Q: The target is a DUF3617 family protein from a Gammaproteobacteria bacterium: MIMHSPRWRRATRAAALAASLACGALYAQTVNLKPGKYELVSSSQVALPPAMVKGLPPGYLERLQKPRTRQQCIADTDLAKLSKQLSEERNDASCRMTAHTVTGKEVKFVMQCQRATSHFEGTFSSDSFKAVINSKTDQGQTIRSSMTGRRVGDCAK

The starting design is an 81-residue minibinder: RRRRRRRRARRLLRRALRRLSDVFRDLERVTRAFRRSEQSSSSSSSSSPRSRLIDAFDEALERLPDILFLVTLVFILILLA

The predicted pose of the binder on its target:
């Protein structure tokens, strides 16, 4: 007498597919920001030596650290525009990038220049990002520059 | 094709990081000038020279947000490639 039921094999296949999707997500750790028009909010926090602070006009640090908002198109194929924006690069300055890591949605690196060290940290989603650079100069300045971006539409043609 | 885009994006990242280094050099120069101005403040016609130093400092720091944006963009392109 033959029995049923092969339905257990279907349940097994469904469980295997779910497990495969979970594993694939763990191994596909990449930055995936979509191209588009982004609203960018940037600001800086600056710690200065006391001698500089003493000489500043009233309210200068508050103005300097005030957030700025703008919109900018981010597109994958705009390497030519990026190259044009960077074309006035000086020949003799050098920095070295070290301690580079990418984990999940996070990007971190350290840049070491002759007179400053900078730590970059960025967190990226498909339609938003947050980036911070923390710098310390050999003159005792500490500068934290931050930017957030949120996708607000397509780039205009 | 992907490897060519990654190599070009890395060159662009290096250029962006050099611009950041230029900001720090400019800040160093301005900071030294502030220290010299403070040490010789008794001679100070300092209202005009100090105002120029503040403008130079402000100009250097105004580049930071744009450089951060460029570094972020180029780094995204490198890591997505």
């Amino acid at each position: 007498m033959i029995m049923h039921s092969p339905r257990w094999r279907r349940a097994t296949r469904a469980a295997a597919l779910a497990a495969s999707l979970a594993c694939g997500a763990l191994y596909a750790q990449t930055v995936n920001l979509k191209p588009g028009k982004y609203e960018l909010v940037s600001s800086s926090q600056v710690a200065l030596p006391p001698a500089m602070v003493k000489g500043l006009p009233p309210g200068y640090l508050e103005r300097l650290q005030k957030p700025r908002t703008r919109q900018q198109c981010i597109a994958d194929t705009d390497l030519a525009k990026l190259s044009k924006q960077l074309s006035e690069e000086r020949n003799d300055a050098s920095c070295r990038m070290t301690a580079h890591t990418v984990t999940g949605k996070e990007v971190k690196f350290v840049m070491q220049c002759q007179r400053a060290t900078s730590h970059f940290e960025g967190t990226f989603s498909s339609d938003s990002f947050k980036a911070v650079i923390n710098s310390k100069t050999d003159q005792g300045q500490t500068i934290r520059s931050s930017m957030t971006g949120r996708r607000v539409g397509d780039c205009a043609k | 094709r992907r490897r060519r885009r990654r190599r070009r994006a890395r060159r662009l990242l290096r250029r962006a990081l050099r611009r950041l280094s230029d900001v720090f050099r400019d800040l160093e120069r301005v900071t030294r000038a502030f220290r010299r101005s403070e040490q010789s403040s008794s001679s100070s016609s300092s209202s005009s020279p100090r105002s120029r130093l503040i403008d130079a400092f402000d100009e250097a720091l105004e580049r930071l947000p744009d450089i951060l944006f460029l570094v972020t963009l180029v780094f995204i392109l490198i890591l997505l490639a």

Where does it sit?

A: Its two helices lie across target strands bearing Phe109, Phe120 and Ile143, flanked by target helices carrying Met52, Tyr60 and Leu79. Every structure and outcome here is computed rather than measured.

Q: With that design as the baseline, what does the replacement F24W do?

A: Binder Phe24, in the first helix, rests against target Ala116, Ser135 and Thr137. Tryptophan is predicted to be harmful. It additionally reaches target Cys113 and Ile143, but the second helix loses contacts with target Phe109 and Phe120, so the larger ring may prop the binder away.

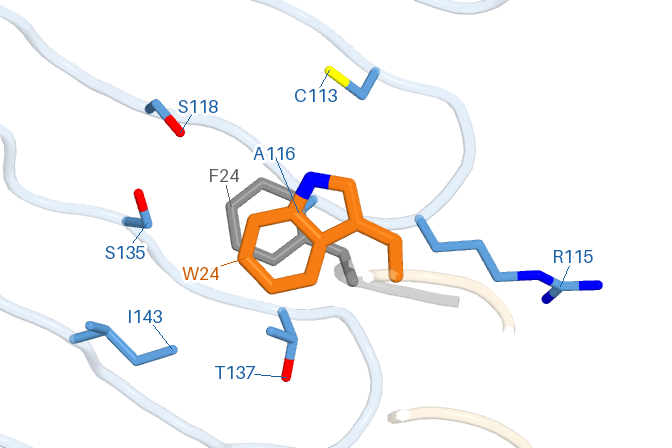
F24W near target Ala116, Ser135 and Thr137, with the old side chain gray, the new one orange and target residues blue. Only one of the repeated predictions is pictured each time, with dashes for its possible hydrogen bonds; the discussion ignores those that don't recur across predictions.

Q: What about R15Q?

A: Binder Arg15 lies against target Leu86 and Glu89. Glutamine is predicted to be harmless, and the baseline stays. It only grazes Leu86, suggesting that arginine's contacts contribute little.

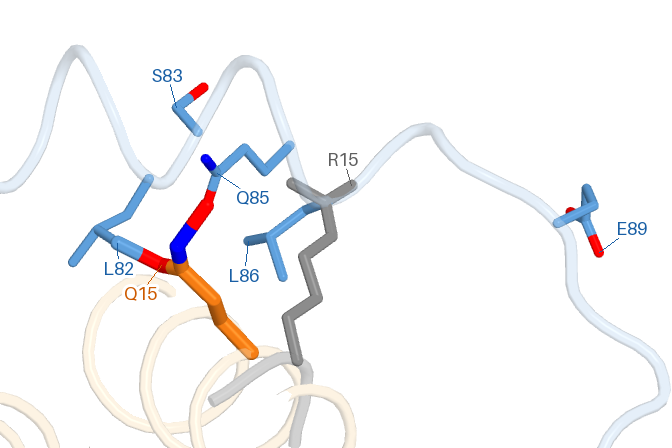
R15Q beside target Leu86 and Glu89.

Q: And E38K, E62L and L70F together?

A: Binder Glu38 forms a salt bridge with target Lys54, while Glu62 and Leu70 meet target Arg68 and Gln85, respectively. This variant comes out behind in the prediction. The binder shifts and the bridge disappears; Leu62 meets target Leu64, and Phe70 brushes target Gln72. No single replacement can be blamed.

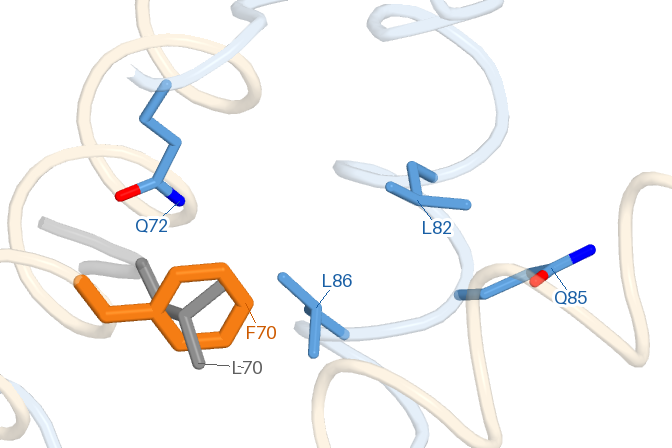
L70F among target Gln72, Gln85 and Leu86.

Q: How do R35K, R50E and D58S fare?

A: Binder Arg35 hydrogen-bonds to target Gln139, Arg50 skims target Gly55, and Asp58 leans on target Tyr60 with a hydrogen bond. The combination is a predicted loss. Lys35 keeps its bond, Glu50 has no stable partner, and Ser58 only grazes target Tyr60 and Leu64. A looser hold around Tyr60 may contribute.

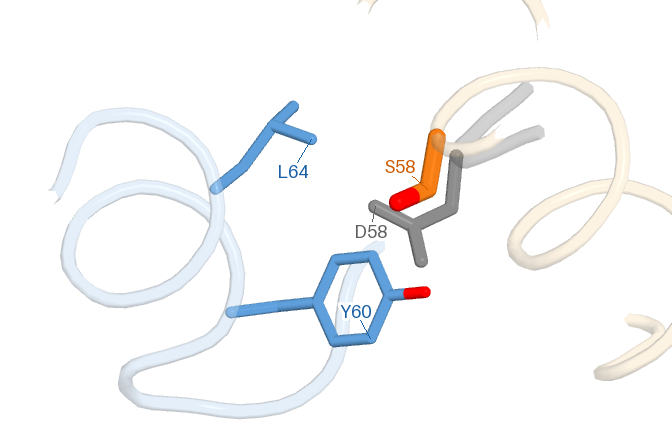
D58S beside target Tyr60 and Leu64.

Q: What happens with T31Q?

A: Binder Thr31 touches target Met52 and Gln139 and hydrogen-bonds to target Gln141. Glutamine is expected to hurt. The complex cannot be modelled reliably, so a poor fit for the longer side chain is only a guess.

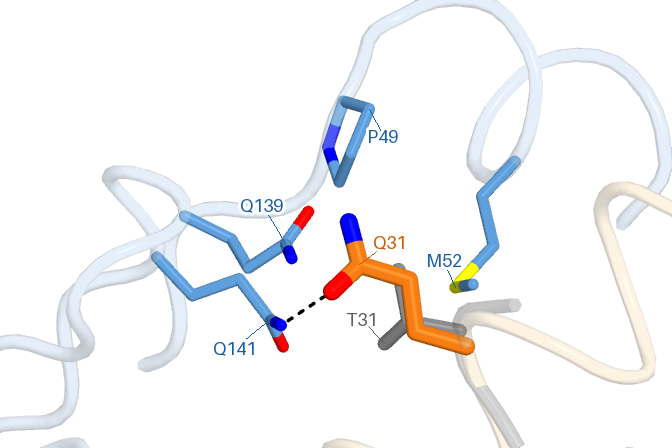
T31Q near target Met52, Gln139 and Gln141.

Q: And L64Y, in the second helix?

A: Binder Leu64 sits against target Ile143. The variant is a far poorer predicted binder, with no dependable placement. Tyrosine's bulky ring and hydroxyl may not fit where leucine does.

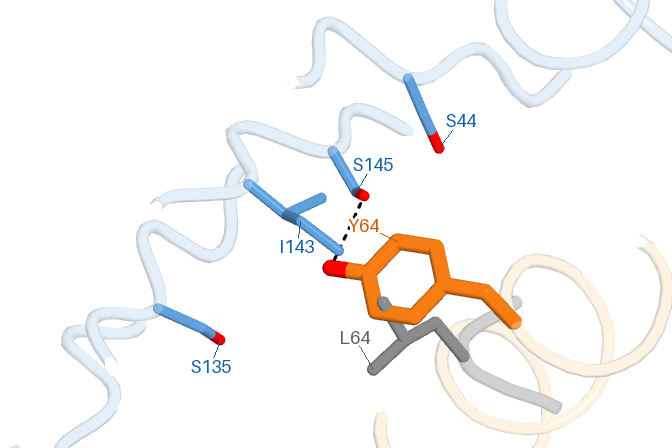
L64Y near target Ile143 and Ser145.

Q: What does F57Y do?

A: Binder Phe57 nestles among target Leu48, Met52 and Tyr60. Tyrosine is predicted to be helpful and enters the baseline. It keeps Leu48 and Met52, leaves Tyr60, reaches target Val46 and hydrogen-bonds to target Gln141. The hydroxyl probably suits this nonpolar patch because a polar partner lies at its rim.

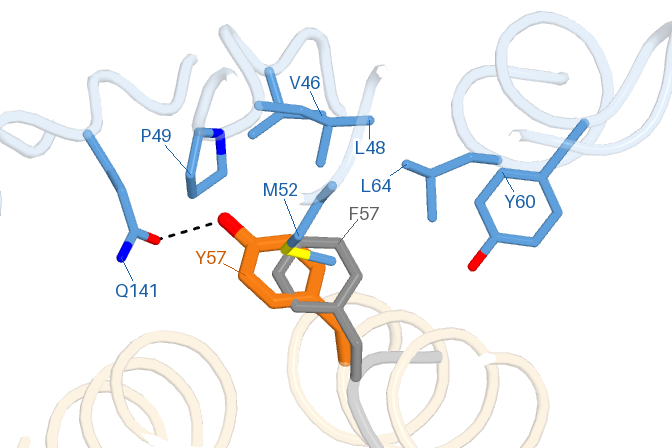
F57Y among target Val46, Leu48, Met52 and Gln141.

Q: How about R32P?

A: Binder Arg32 sits near the like charge of target Arg115. Proline brings a large predicted loss. No reliable arrangement emerges; proline lacks the backbone hydrogen that a helix needs, and distortion probably outweighs any relief from repulsion.

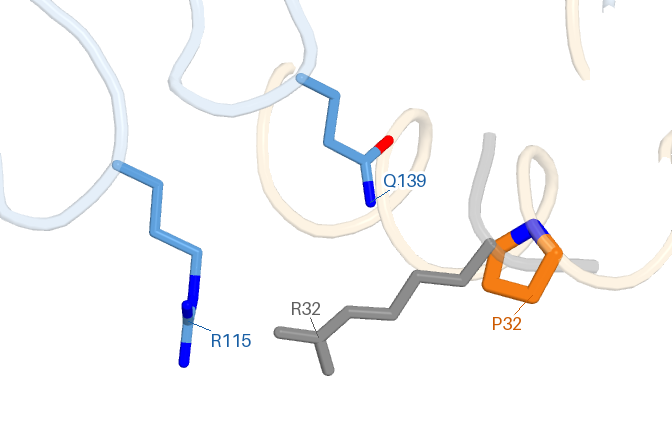
R32P near target Arg115 and Gln139.

Q: And L79E?

A: Binder Leu79 touches target Tyr27 and Val31. The prediction is essentially unchanged, so leucine stays. Glutamate meets target Val102 instead, perhaps keeping its charge in water near the binder's end.

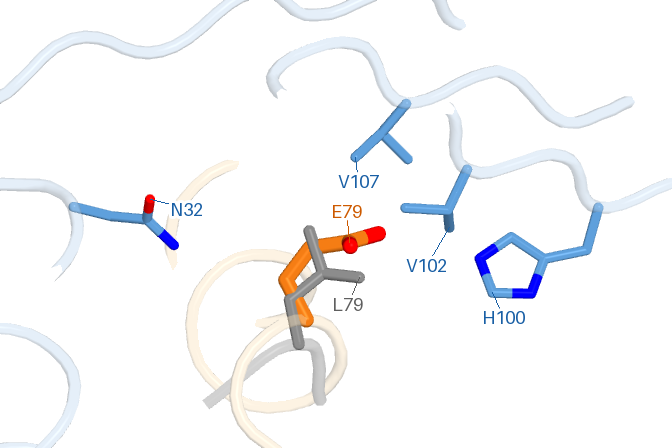
L79E near target Val102, with the old binder laid onto the new pose.

Q: What about F34S?

A: Binder Phe34 rests on target Met52. Serine is expected to hurt greatly. The binder's position becomes uncertain, plausibly because a small polar side chain cannot cover methionine as the ring does.

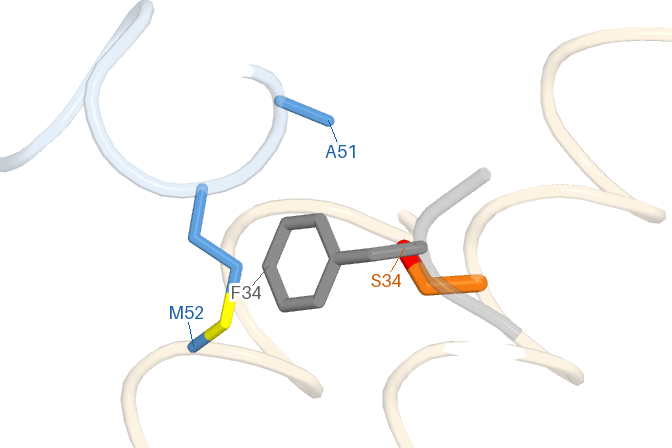
F34S near target Ala51 and Met52, with the variant laid onto the earlier design's pose.

Q: What of R15T, Y57T and L73E?

A: Binder Arg15 now hydrogen-bonds to target Ser83 and touches target Leu86, Tyr57 occupies the patch beside target Gln141, and Leu73 meets target Ile74. The variant falls far behind in the prediction and has no trustworthy placement. Removing the ring or putting charge against isoleucine could each be responsible.

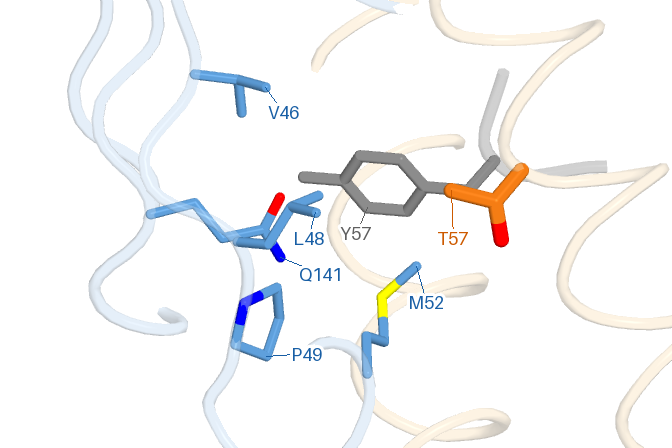
Y57T near target Leu48, Met52 and Gln141, with the variant laid onto the earlier design's pose.

Q: And I54L?

A: Binder Ile54 contacts target Leu56 and Tyr60, with a backbone hydrogen bond to the latter. Leucine gives a predicted gain and is carried forward. It retains these contacts and adds target Pro57. Branching farther from the backbone may suit both this surface and the binder's helix.

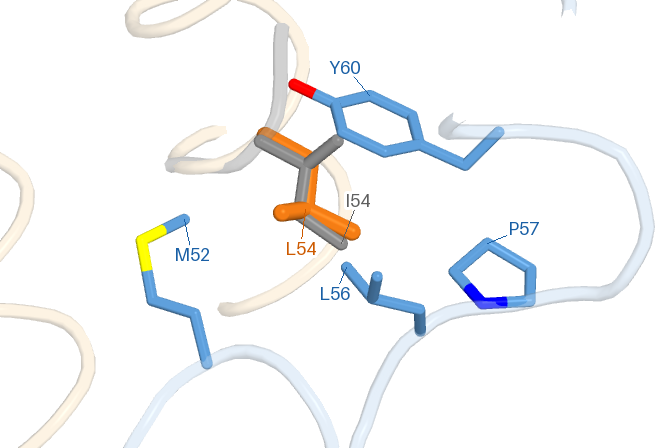
I54L against target Leu56, Pro57 and Tyr60.

Q: How do T72F, L73F and L80Q fare?

A: Binder Thr72 grazes target Phe124 and Ala131, Leu73 contacts target Ile74, and Leu80 skims target Val31 and Leu79. This variant comes out ahead in the prediction and becomes the baseline. The binder shifts, and Phe72 settles among target residues including Val107, Phe109, Phe120 and Phe124. Phe73 brushes target Leu82, while Gln80 hydrogen-bonds to Val31's backbone. Filling a hydrophobic pocket is a plausible explanation, although Phe72's share is not isolated.

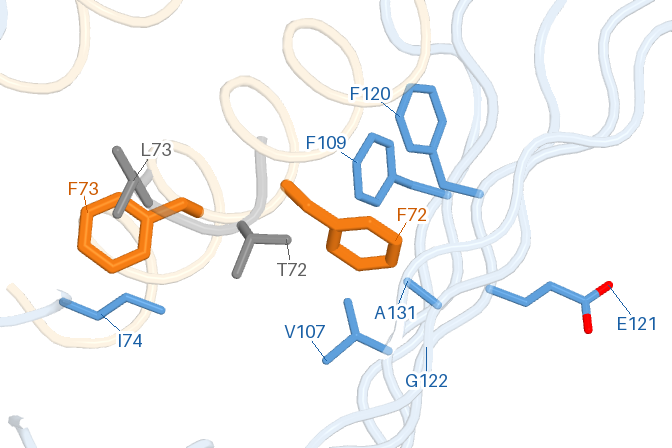
T72F and L73F near target Ile74, Phe109 and Phe120.

Q: What does R32H do?

A: Binder Arg32 now makes only light contact with target Gln139. Histidine is predicted to be harmless but is not kept. It lies against Gln139 and hydrogen-bonds to it, perhaps merely replacing bonds to water.

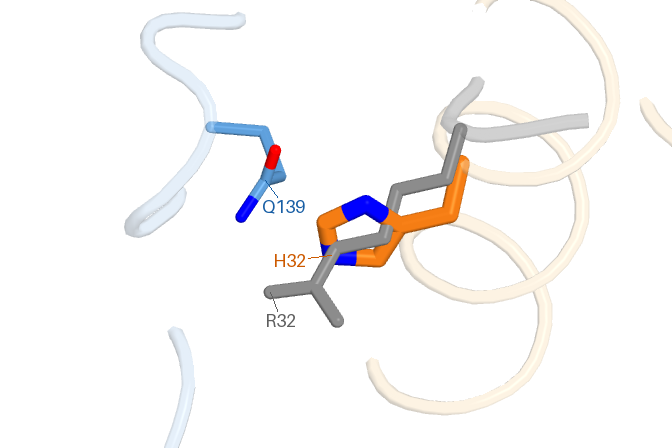
R32H beside target Gln139.

Q: And S21L, L61Y and V71L?

A: Binder Ser21 skims target Ser94 and Cys95; Leu61 contacts target Ser44, Val46, Leu64 and Ile143; Val71 meets target Phe109 and Phe120. Together the replacements are predicted to be very harmful. The binder moves: Leu21 reaches target Cys113 and Ala116, Tyr61 bonds to Ser44's backbone but leaves Ile143, and Leu71 trades both rings for target Ile133. The added bulk may disturb an already close fit.

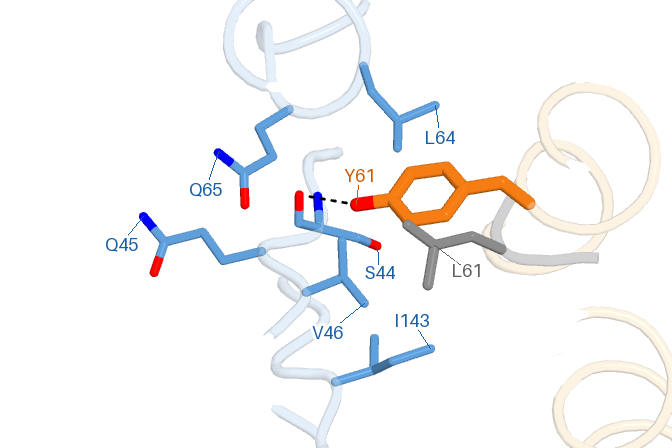
L61Y among target Ser44, Val46, Leu64 and Ile143.

Q: What about A9V, L68F and F75M?

A: Binder Ala9 grazes target Leu79, Leu68 touches target Phe120 and Ile133, and Phe75 covers target Met97, His100, Val107 and Phe109. The variant comes out level in the prediction, leaving the baseline unchanged. With the binder shifted, Val9 has no steady partner, Phe68 meets target Met111, Ser118 and Ile133, and Met75 retains Met97 and Phe109. Gains and losses may cancel.

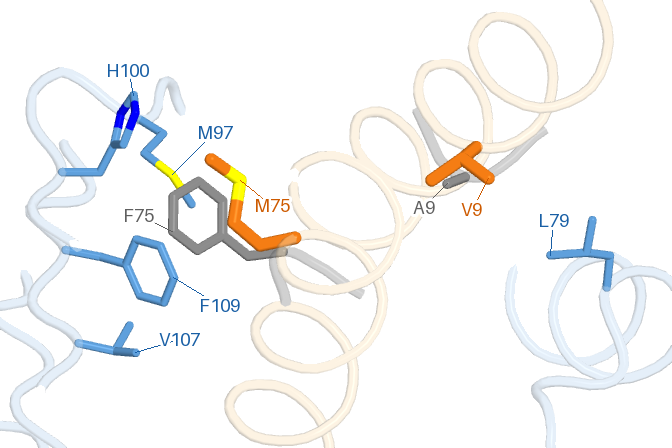
F75M and A9V with target Leu79, Met97 and Phe109.

Q: And S21Q, E38V and L68Q?

A: Binder Ser21 still skims target Ser94 and Cys95, Glu38 now just brushes target Ala51, and Leu68 touches target Phe120 and Ile133. This is a better predicted binder, and all three replacements are kept. Gln21 lies against target Cys95 and Cys113, and Val38 against target Lys54. Gln68 retains Ile133 and hydrogen-bonds to target Ser135 and Ser145. Its amide seems suited to those hydroxyls, though any of the three could supply the gain.

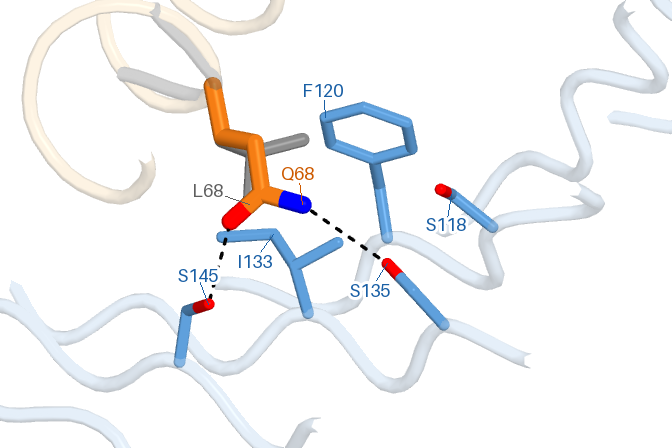
L68Q near target Ile133, Ser135 and Ser145.

Q: What does Y57F do on this baseline?

A: Binder Tyr57 contacts target Leu48, Met52 and Leu64 and hydrogen-bonds to target Gln141. Restoring phenylalanine is expected to hurt, so tyrosine stays. The ring keeps those nonpolar neighbours but loses Gln141, supporting the inference that the hydroxyl matters.

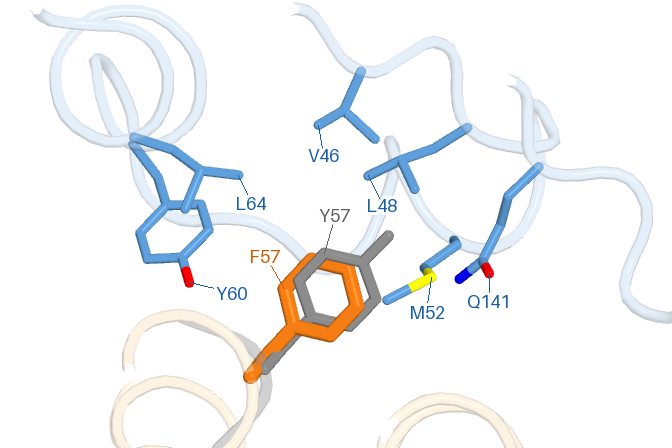
Y57F among target Leu48, Met52, Leu64 and Gln141.

Q: Which design is best overall?

A: The one carrying S21Q, E38V, I54L, F57Y, L68Q, T72F, L73F and L80Q, a far better predicted binder than the start, with a confidently modelled interface: RRRRRRRRARRLLRRALRRLQDVFRDLERVTRAFRRSVQSSSSSSSSSPRSRLLDAYDEALERLPDIQFLVFFVFILILQA

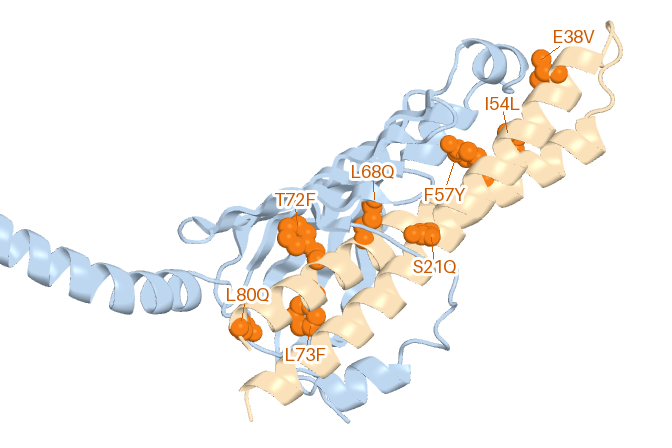
The final complex, with the target pale blue, the binder pale orange and side chains that differ from the start as orange spheres.

Q: So what does this target want from a binder?

A: Around target Met52 and Tyr60, the predictions favor a binder with Phe34, Leu54 and Tyr57, with Tyr57 and the compact Thr31 both hydrogen-bonding to target Gln141. Against the strands, they prefer binder Phe24 and Leu64 to larger aromatics. Less certainly, because the evidence comes from grouped replacements, they favor binder Phe72 in the hydrophobic pocket, Gln68 beside the target's serines, and keeping the modestly sized Leu61 and Val71.

They disfavor proline within the first helix, a small polar residue at binder position 34, and extra bulk where the fit already seems close. Binder positions 15, 32 and 79 tolerate glutamine, histidine and glutamate, respectively, with no predicted gain.